The binder covers a largely helical surface of its target, a putative S-phase kinase-associated protein 1A from Entamoeba, where hydrophobic side chains lie among polar residues and loops.

Target sequence: MAAQNVIIESCDKTTFTVTEACANQSVLVQSLMKERSSADEPIPITNVSKEIMEQIIRWMNYHNEHPHMYNEKPEDRCRISSIQPWDVQFCEELEKDVLFQVFRGAIFMQIPMLIESCARCIAKHLVGKLPAEMREYLNEQDEYTPEELEELKKKFAH

The starting design is a 68-residue minibinder that meets this surface mainly through its first two helices.

Starting sequence: MRRYLSEEFREALIEELVKLGKRYGLTKEAVAFIFRMVVLALAEDDPELRPRIEEFIEEFRERFEKAR

In silico complex, binder last:
């Protein structure tokens, strides 16, 4: 069967063309493909910029073409060391802020394997860190007062 | 050099992950997922921690995912 192309549109109206198989890695895009009136209709992704979409599409294309990205044993999927070398390089090539935005975009687009790879790469930077080192990696500027921090904790805890 | 999942360590990690979530608009689930990945990675390096992984992940869930 011939490959069907899908047009994905970032929030700044840049279009990206991928195969249907590639696009199916995103649960959101897969669902929206079913709602199109025609195959030529772009699928808008309203909160992912061109720069971030470029990285997400690059990741999706690679893994569509290389389906053995993980050790398939469940016990190995829990290990930081199970991150495929390509995914490690992908994350390390990104500036920290871009990695966090790719992670947010992957969550919005519901790309399970990218969500997992980003989270594992973030966790890799935190293992063996002291609290001050964790703060430096995760939050370069920590100007929250004790009161503001308690308010944030209540929002996520309550 | 040993990094237990002590109460102090878990609280510090959660504080920083909550701040990250606010900064980048991450969901509570995403923050919890990073926490889970850190715990699992530490278990890889500490065999005495392994039997307690689910205990710590459940504590996190009870403390921080049940917010309203």
């Amino acid at each position: 069967m011939a490959a069907q192309n899908v047009i994905i549109e970032s929030c700044d109206k840049t279009t990206f063309t991928v195969t249907e198989a590639c696009a199916n890695q995103s649960v959101l895009v897969q669902s929206l493909m079913k709602e199109r009136s025609s195959a030529d209709e772009p699928i808008p992704i309203t909160n992912v910029s061109k720069e971030i979409m470029e990285q997400i599409i690059r990741w999706m294309n690679y893994h569509n073409e290389h389906p053995h990205m993980y050790n398939e044993k469940p016990e190995d999927r829990c290990r930081i060391s199970s991150i495929q070398p390509w995914d490690v390089q992908f994350c390390e090539e990104l500036e920290k802020d871009v990695l966090f935005q790719v992670f947010r975009g992957a969550i919005f687009m519901q790309i399970p394997m990218l969500i997992e790879s980003c989270a594992r790469c973030i966790a890799k930077h935190l293992v063996g860190k002291l609290p001050a080192e964790m703060r430096e990696y995760l939050n370069e500027q920590d100007e929250y007062t004790p009161e503001e921090l308690e308010e944030l904790k209540k929002k996520f805890a309550h | 050099m040993r990094r237990y999942l002590s109460e102090e360590f878990r609280e510090a990690l959660i504080e920083e992950l909550v701040k990250l979530g606010k900064r980048y608009g991450l969901t509570k689930e995403a923050v919890a997922f990073i926490f889970r990945m850190v715990v699992l990675a530490l278990a890889e390096d500490d065999p005495e921690l392994r039997p307690r992984i689910e205990e710590f992940i459940e504590e996190f869930r009870e403390r921080f995912e049940k917010a309203r």

All structures here are computer models, and the effects on binding are predicted from them, not measured. Each trial makes one substitution in the best binder so far, the running best.

## Trial 1: Y4F

The binder's Y4 sits in a loop, without lasting contact with the target. Imagine changing only this residue, by Y4F: how would affinity compare? It is predicted to be much higher, and Y4F is carried forward. F4, which lacks tyrosine's hydroxyl, makes no lasting contact either, so the contacts do not explain the gain.

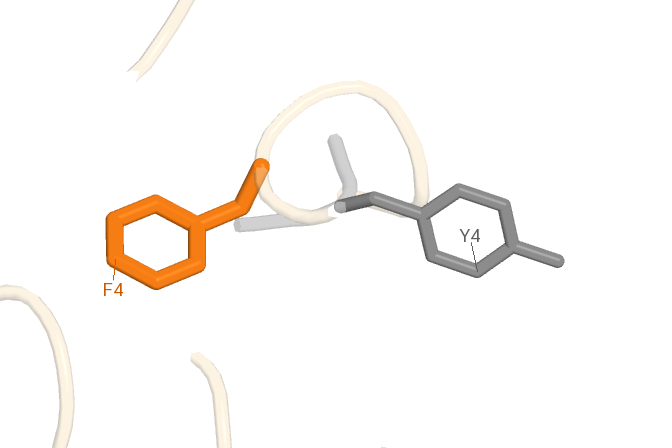
Y4F, with the old side chain gray and the new one orange; target residues, blue in close-ups, are too distant to appear. Here and below, any dashes link polar atoms that lie close in one sampled model; a bond that most other predictions lack is treated as absent in the text.

## Trial 2: F33W

On binder helix 2, F33 rests against target I115, E116 and A119. Is F33W positive, negative or null for affinity? Strongly negative, by prediction, so F33 stays. The binder can no longer be placed reliably on the target, perhaps because tryptophan's double ring is too bulky here.

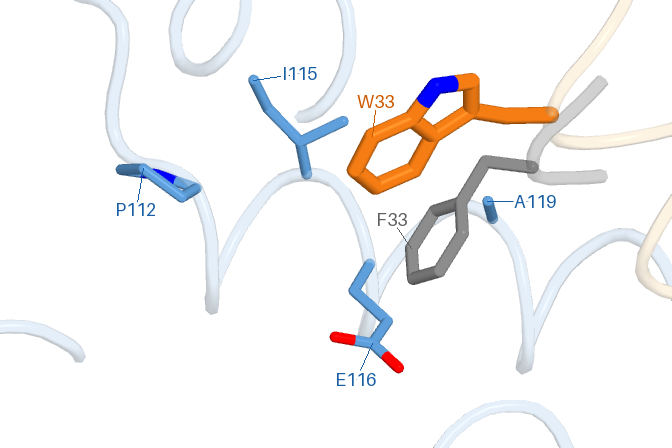
F33W beside target P112, I115, E116 and A119.

## Trial 3: A12I

A12, on binder helix 1, touches target P131. Does A12I reduce affinity? No, it raises the predicted affinity and joins the running best. I12 meets the same proline, and its larger hydrophobic side chain probably covers the ring more fully.

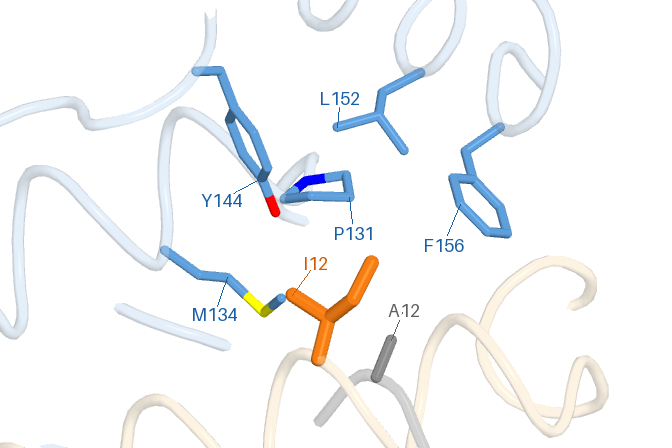
A12I with target P131, M134 and F156.

## Trial 4: L13I

Next door, the binder's L13 leans on target M134. Which way does affinity move with L13I? Sharply downward in the prediction, so leucine remains. No dependable binding arrangement emerges. Since the two residues are equal in size, shape probably matters: isoleucine branches nearer the backbone and may not fill leucine's space.

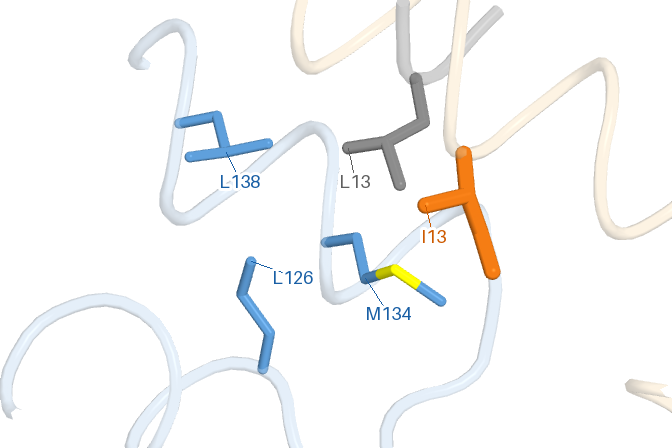
L13I among target L126, M134 and L138.

## Trial 5: R23N

R23, on binder helix 1, only grazes target L138, N139 and E140. How would you characterise the effect of R23N? Very unfavourable: predicted binding suffers, and R23 stays. N23 does hydrogen-bond to target N139, but that apparently cannot replace arginine's length or positive charge.

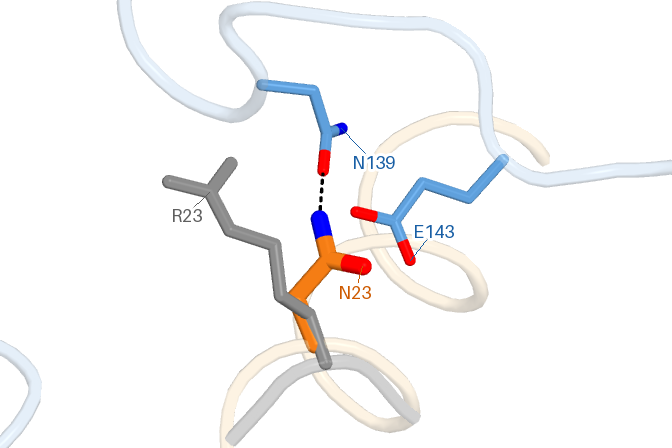
R23N near target N139 and E143, with the old binder laid onto the new pose.

## Trial 6: A30K

A30, on binder helix 2, nestles against target F103 and I107. Picture the running best with only A30K added: how would its affinity compare? The prediction is far lower, and alanine is kept. The binder's placement becomes uncertain, plausibly because a long, charged side chain does not suit a snug hydrophobic site.

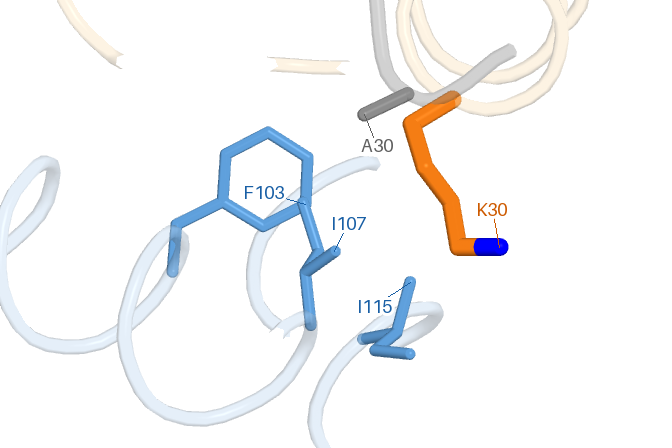
A30K with target F103, I107 and I115.

## Trial 7: R3P

The binder's loop residue R3 hydrogen-bonds to the backbone of target G128 and touches F156. Would you rate R3P positive, negative or null? Null, as computed, so R3 remains. P3 loses the hydrogen bond but lies against target F156 and H158, which may be an even trade.

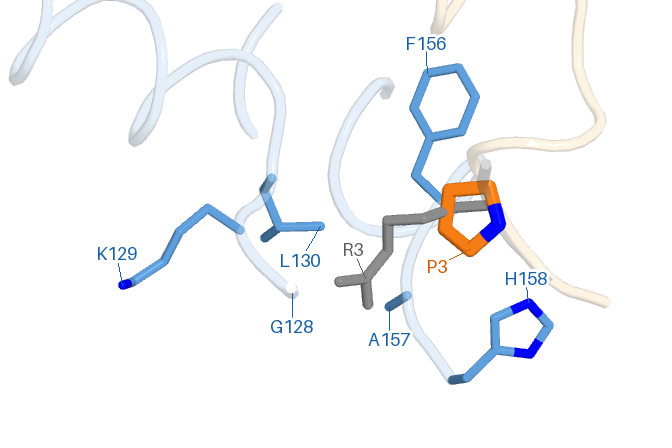
R3P near target G128, F156 and H158.

## Trial 8: L26K

In the loop between binder helices 1 and 2, L26 contacts target F103 and R104. Does L26K reduce affinity? Yes, predicted affinity falls steeply, and the substitution is dropped. K26 finds no stable partner, while binder Y24 exchanges its hydrogen bond to target D97 and contact with Q101 for contacts with F103 and R104. Lysine probably sacrifices hydrophobic packing and may be repelled by R104.

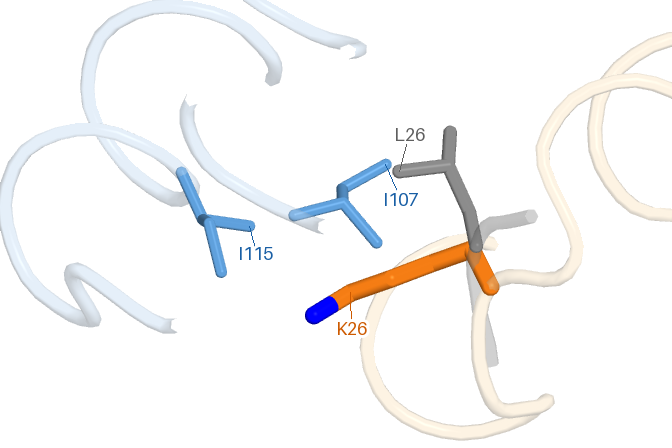
L26K with target I107 and I115, the old binder overlaid on the new pose.

## Trial 9: L20M

L20, on binder helix 1, sits against target F100 and L138. In which direction does L20M move affinity? Upward, the model predicts, and L20M is carried forward. M20 keeps both contacts and adds a backbone hydrogen bond with target N139. Flexible, unbranched methionine may let the helix settle better while remaining hydrophobic.

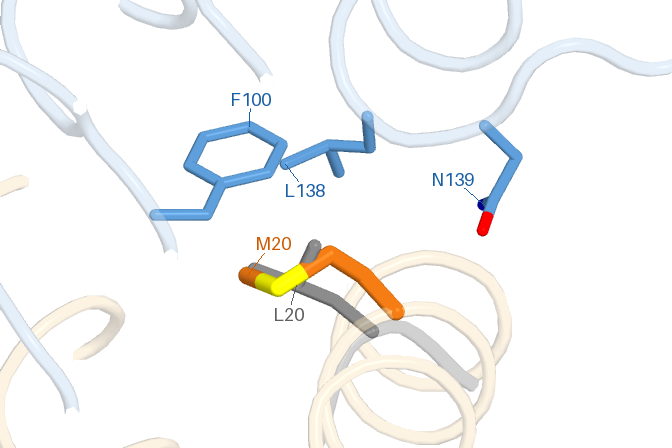
L20M beside target F100, L138 and N139.

## Trial 10: F9V

F9, on binder helix 1, now touches target P131 and M134. What does F9V do to binding? Modelled binding suffers badly, so F9 stays. V9 reaches only M134, and binder R3 loses its hydrogen bond to target G128, although binder E16 gains contact with target L138. Valine seems too small to stand in for an aromatic ring.

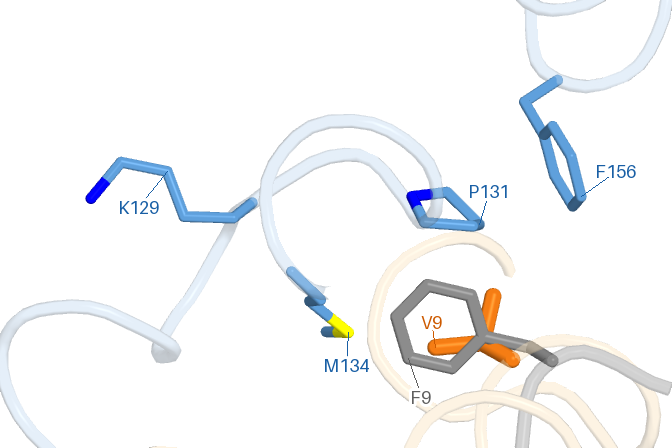
F9V with target K129, P131, M134 and F156.

## Trial 11: V38T

V38, on binder helix 2, meets target A123 and L126. Imagine a version differing only by V38T: how would its affinity compare? It is predicted to be roughly unchanged, and valine remains. T38 just brushes these residues and target V127, and binder I34 loses contact with target A119. Threonine's similar shape may make its hydroxyl tolerable.

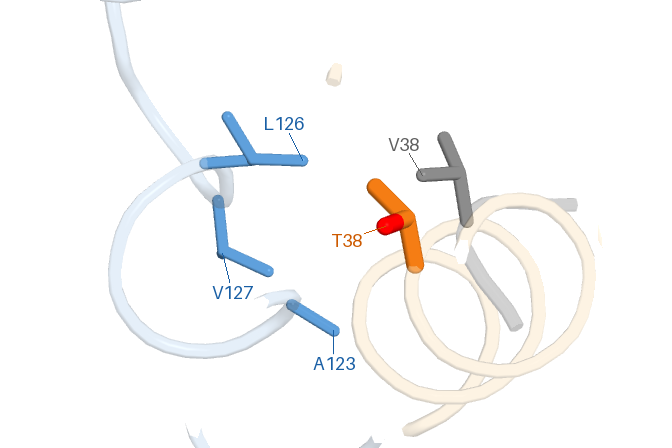
V38T beside target A123, L126 and V127.

## Trial 12: K19R

K19, on binder helix 1, now lies against target N139. Is K19R positive, negative or null for affinity? Null, in the prediction, so K19 stays. R19 forms a salt bridge with target D142 but also approaches the target's positive R135, and binder I12 gains contact with target F156. Attraction and repulsion may cancel.

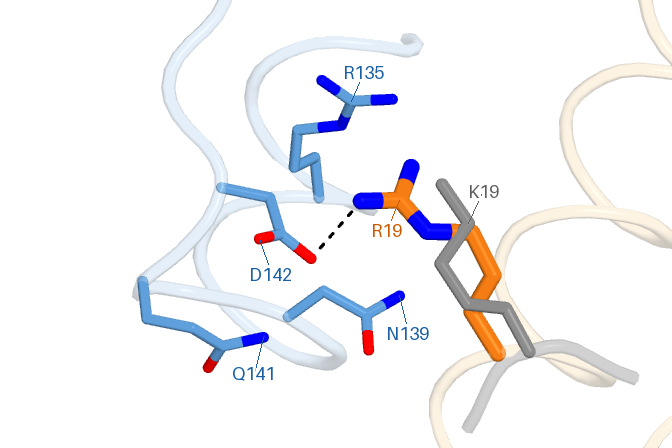
K19R among target R135, N139, Q141 and D142.

## Trial 13: F9Y

Return to the binder's F9, resting on target P131 and M134. Does F9Y reduce affinity? No, it leaves predicted affinity about as it is, and F9 is retained. Y9 keeps both contacts, reaches target K129 and F156, and hydrogen-bonds to the K129 backbone. As these additions bring no clear gain, the shared ring probably does the main work.

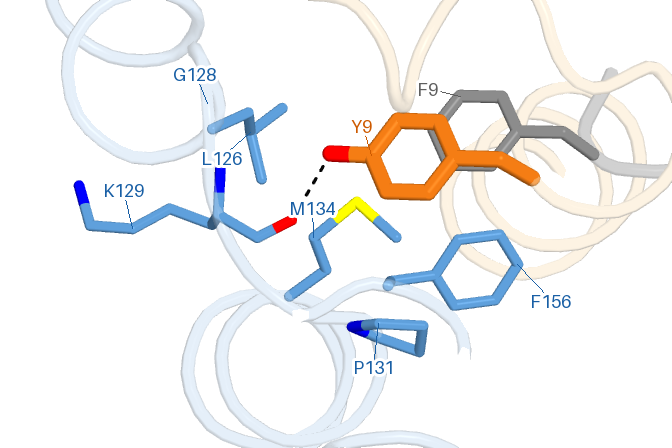
F9Y with target K129, P131, M134 and F156.

## Trial 14: Y24G

Y24, on binder helix 1, contacts target D97, F100 and Q101, with a hydrogen bond to D97 and a backbone hydrogen bond to R104. Which way does affinity go with Y24G? Downward, as modelled, so tyrosine stays.

G24 merely skims target R104, and the binder shifts. Its R2, I12 and L26 gain contacts with target G128, M134 and I107, respectively, but its F9 leaves target P131, and its R3 and E16 lose backbone hydrogen bonds. Removing the ring probably removes an anchor, and glycine may also loosen the helix.

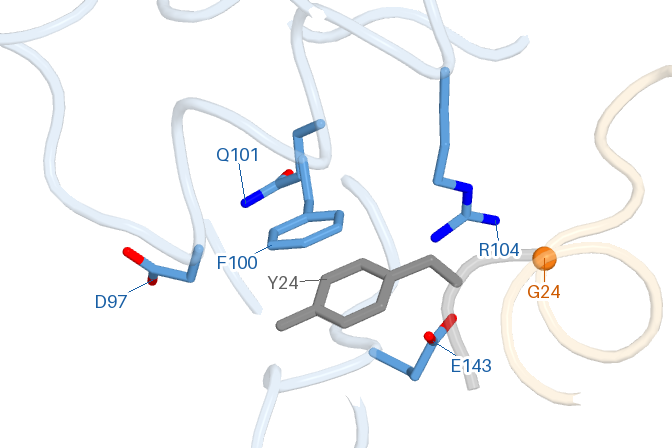
Y24G near target D97, F100, Q101 and R104.

## Trial 15: L13A

The binder's L13 still leans on target M134. How would you characterise L13A? Unfavourable: predicted binding weakens, and L13 is kept. A13 still touches M134, and binder I34 gains contact with target A123. Alanine probably underfills a space suited to leucine, which appears less costly than isoleucine's mismatched shape.

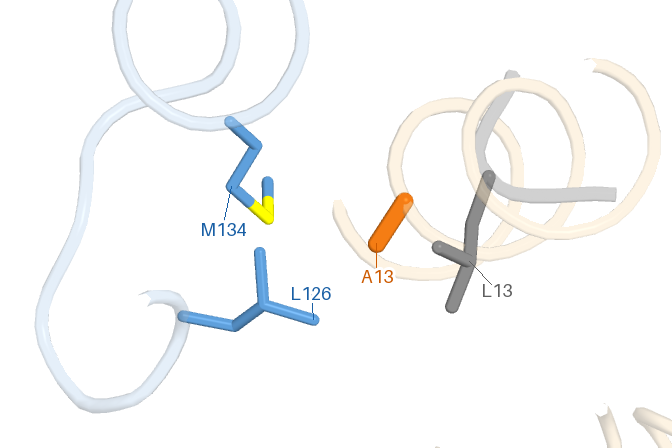
L13A beside target L126 and M134.

## Trial 16: R23A

The binder's R23 now makes only glancing contact with target E140. Suppose R23A is the sole difference: how would affinity compare? It is computed to be much lower, so arginine remains. A23 has no persistent partner and the binder shifts, its M37 gaining target C78 while its R3 loses the hydrogen bond to target G128. As with R23N, the lost charge or reach may matter, though arginine's sparse contacts do not explain so large an effect.

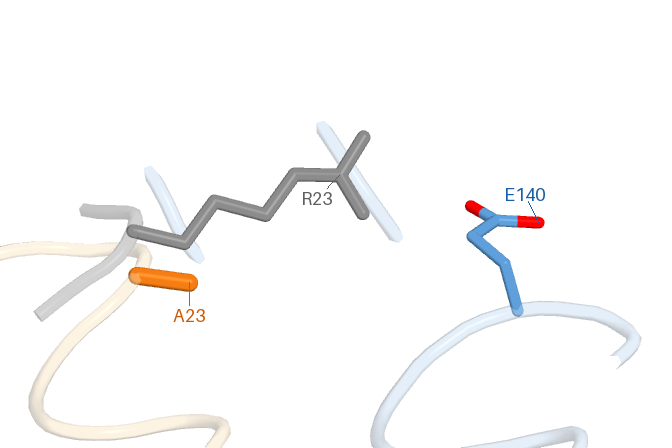
R23A near target E140.

## Trial 17: D45G

D45, on binder helix 2, has no consistent contact with the target. Would you rate D45G positive, negative or null? The predicted effect is null, and D45 stays. G45 does not engage the target either, which probably explains the indifference.

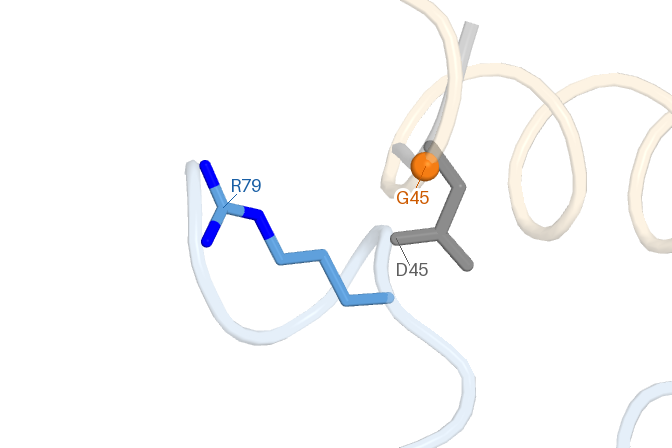
D45G near target R79.

## What the target wants

The overall best design carries Y4F, A12I and L20M, and is predicted to bind far better than the start, with a confidently modelled interface.

Final sequence: MRRFLSEEFREILIEELVKMGKRYGLTKEAVAFIFRMVVLALAEDDPELRPRIEEFIEEFRERFEKAR

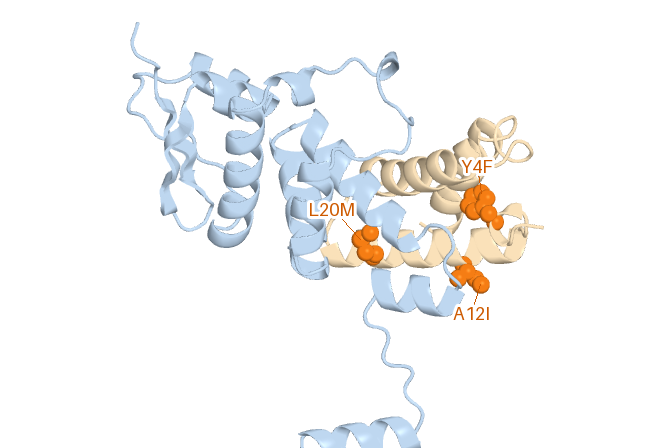
The final complex, with the target pale blue, the binder pale orange, and the side chains changed by Y4F, A12I and L20M as orange spheres.

The predictions favour closely fitted hydrophobic side chains. On binder helix 1, that means an aromatic ring at 9, isoleucine at 12 and leucine at 13 over the target's P131 and M134 patch, methionine at 20 against target F100 and L138, and tyrosine at 24 reaching target D97. Further along the binder, they favour leucine at 26 and a small alanine at 30 against target F103, and phenylalanine at 33 against target I115 and A119. Binder E16 and E44 supply polar contacts, though neither is tested.

The predictions also prefer the binder's F4 and R23, for reasons the contacts leave unclear, and tolerate the substitutions tried at 3, 19, 38 and 45. They argue against lysine at 26 or 30, extra bulk at 33, branching near the backbone at 13, and shorter side chains at 9, 13, 23 or 24.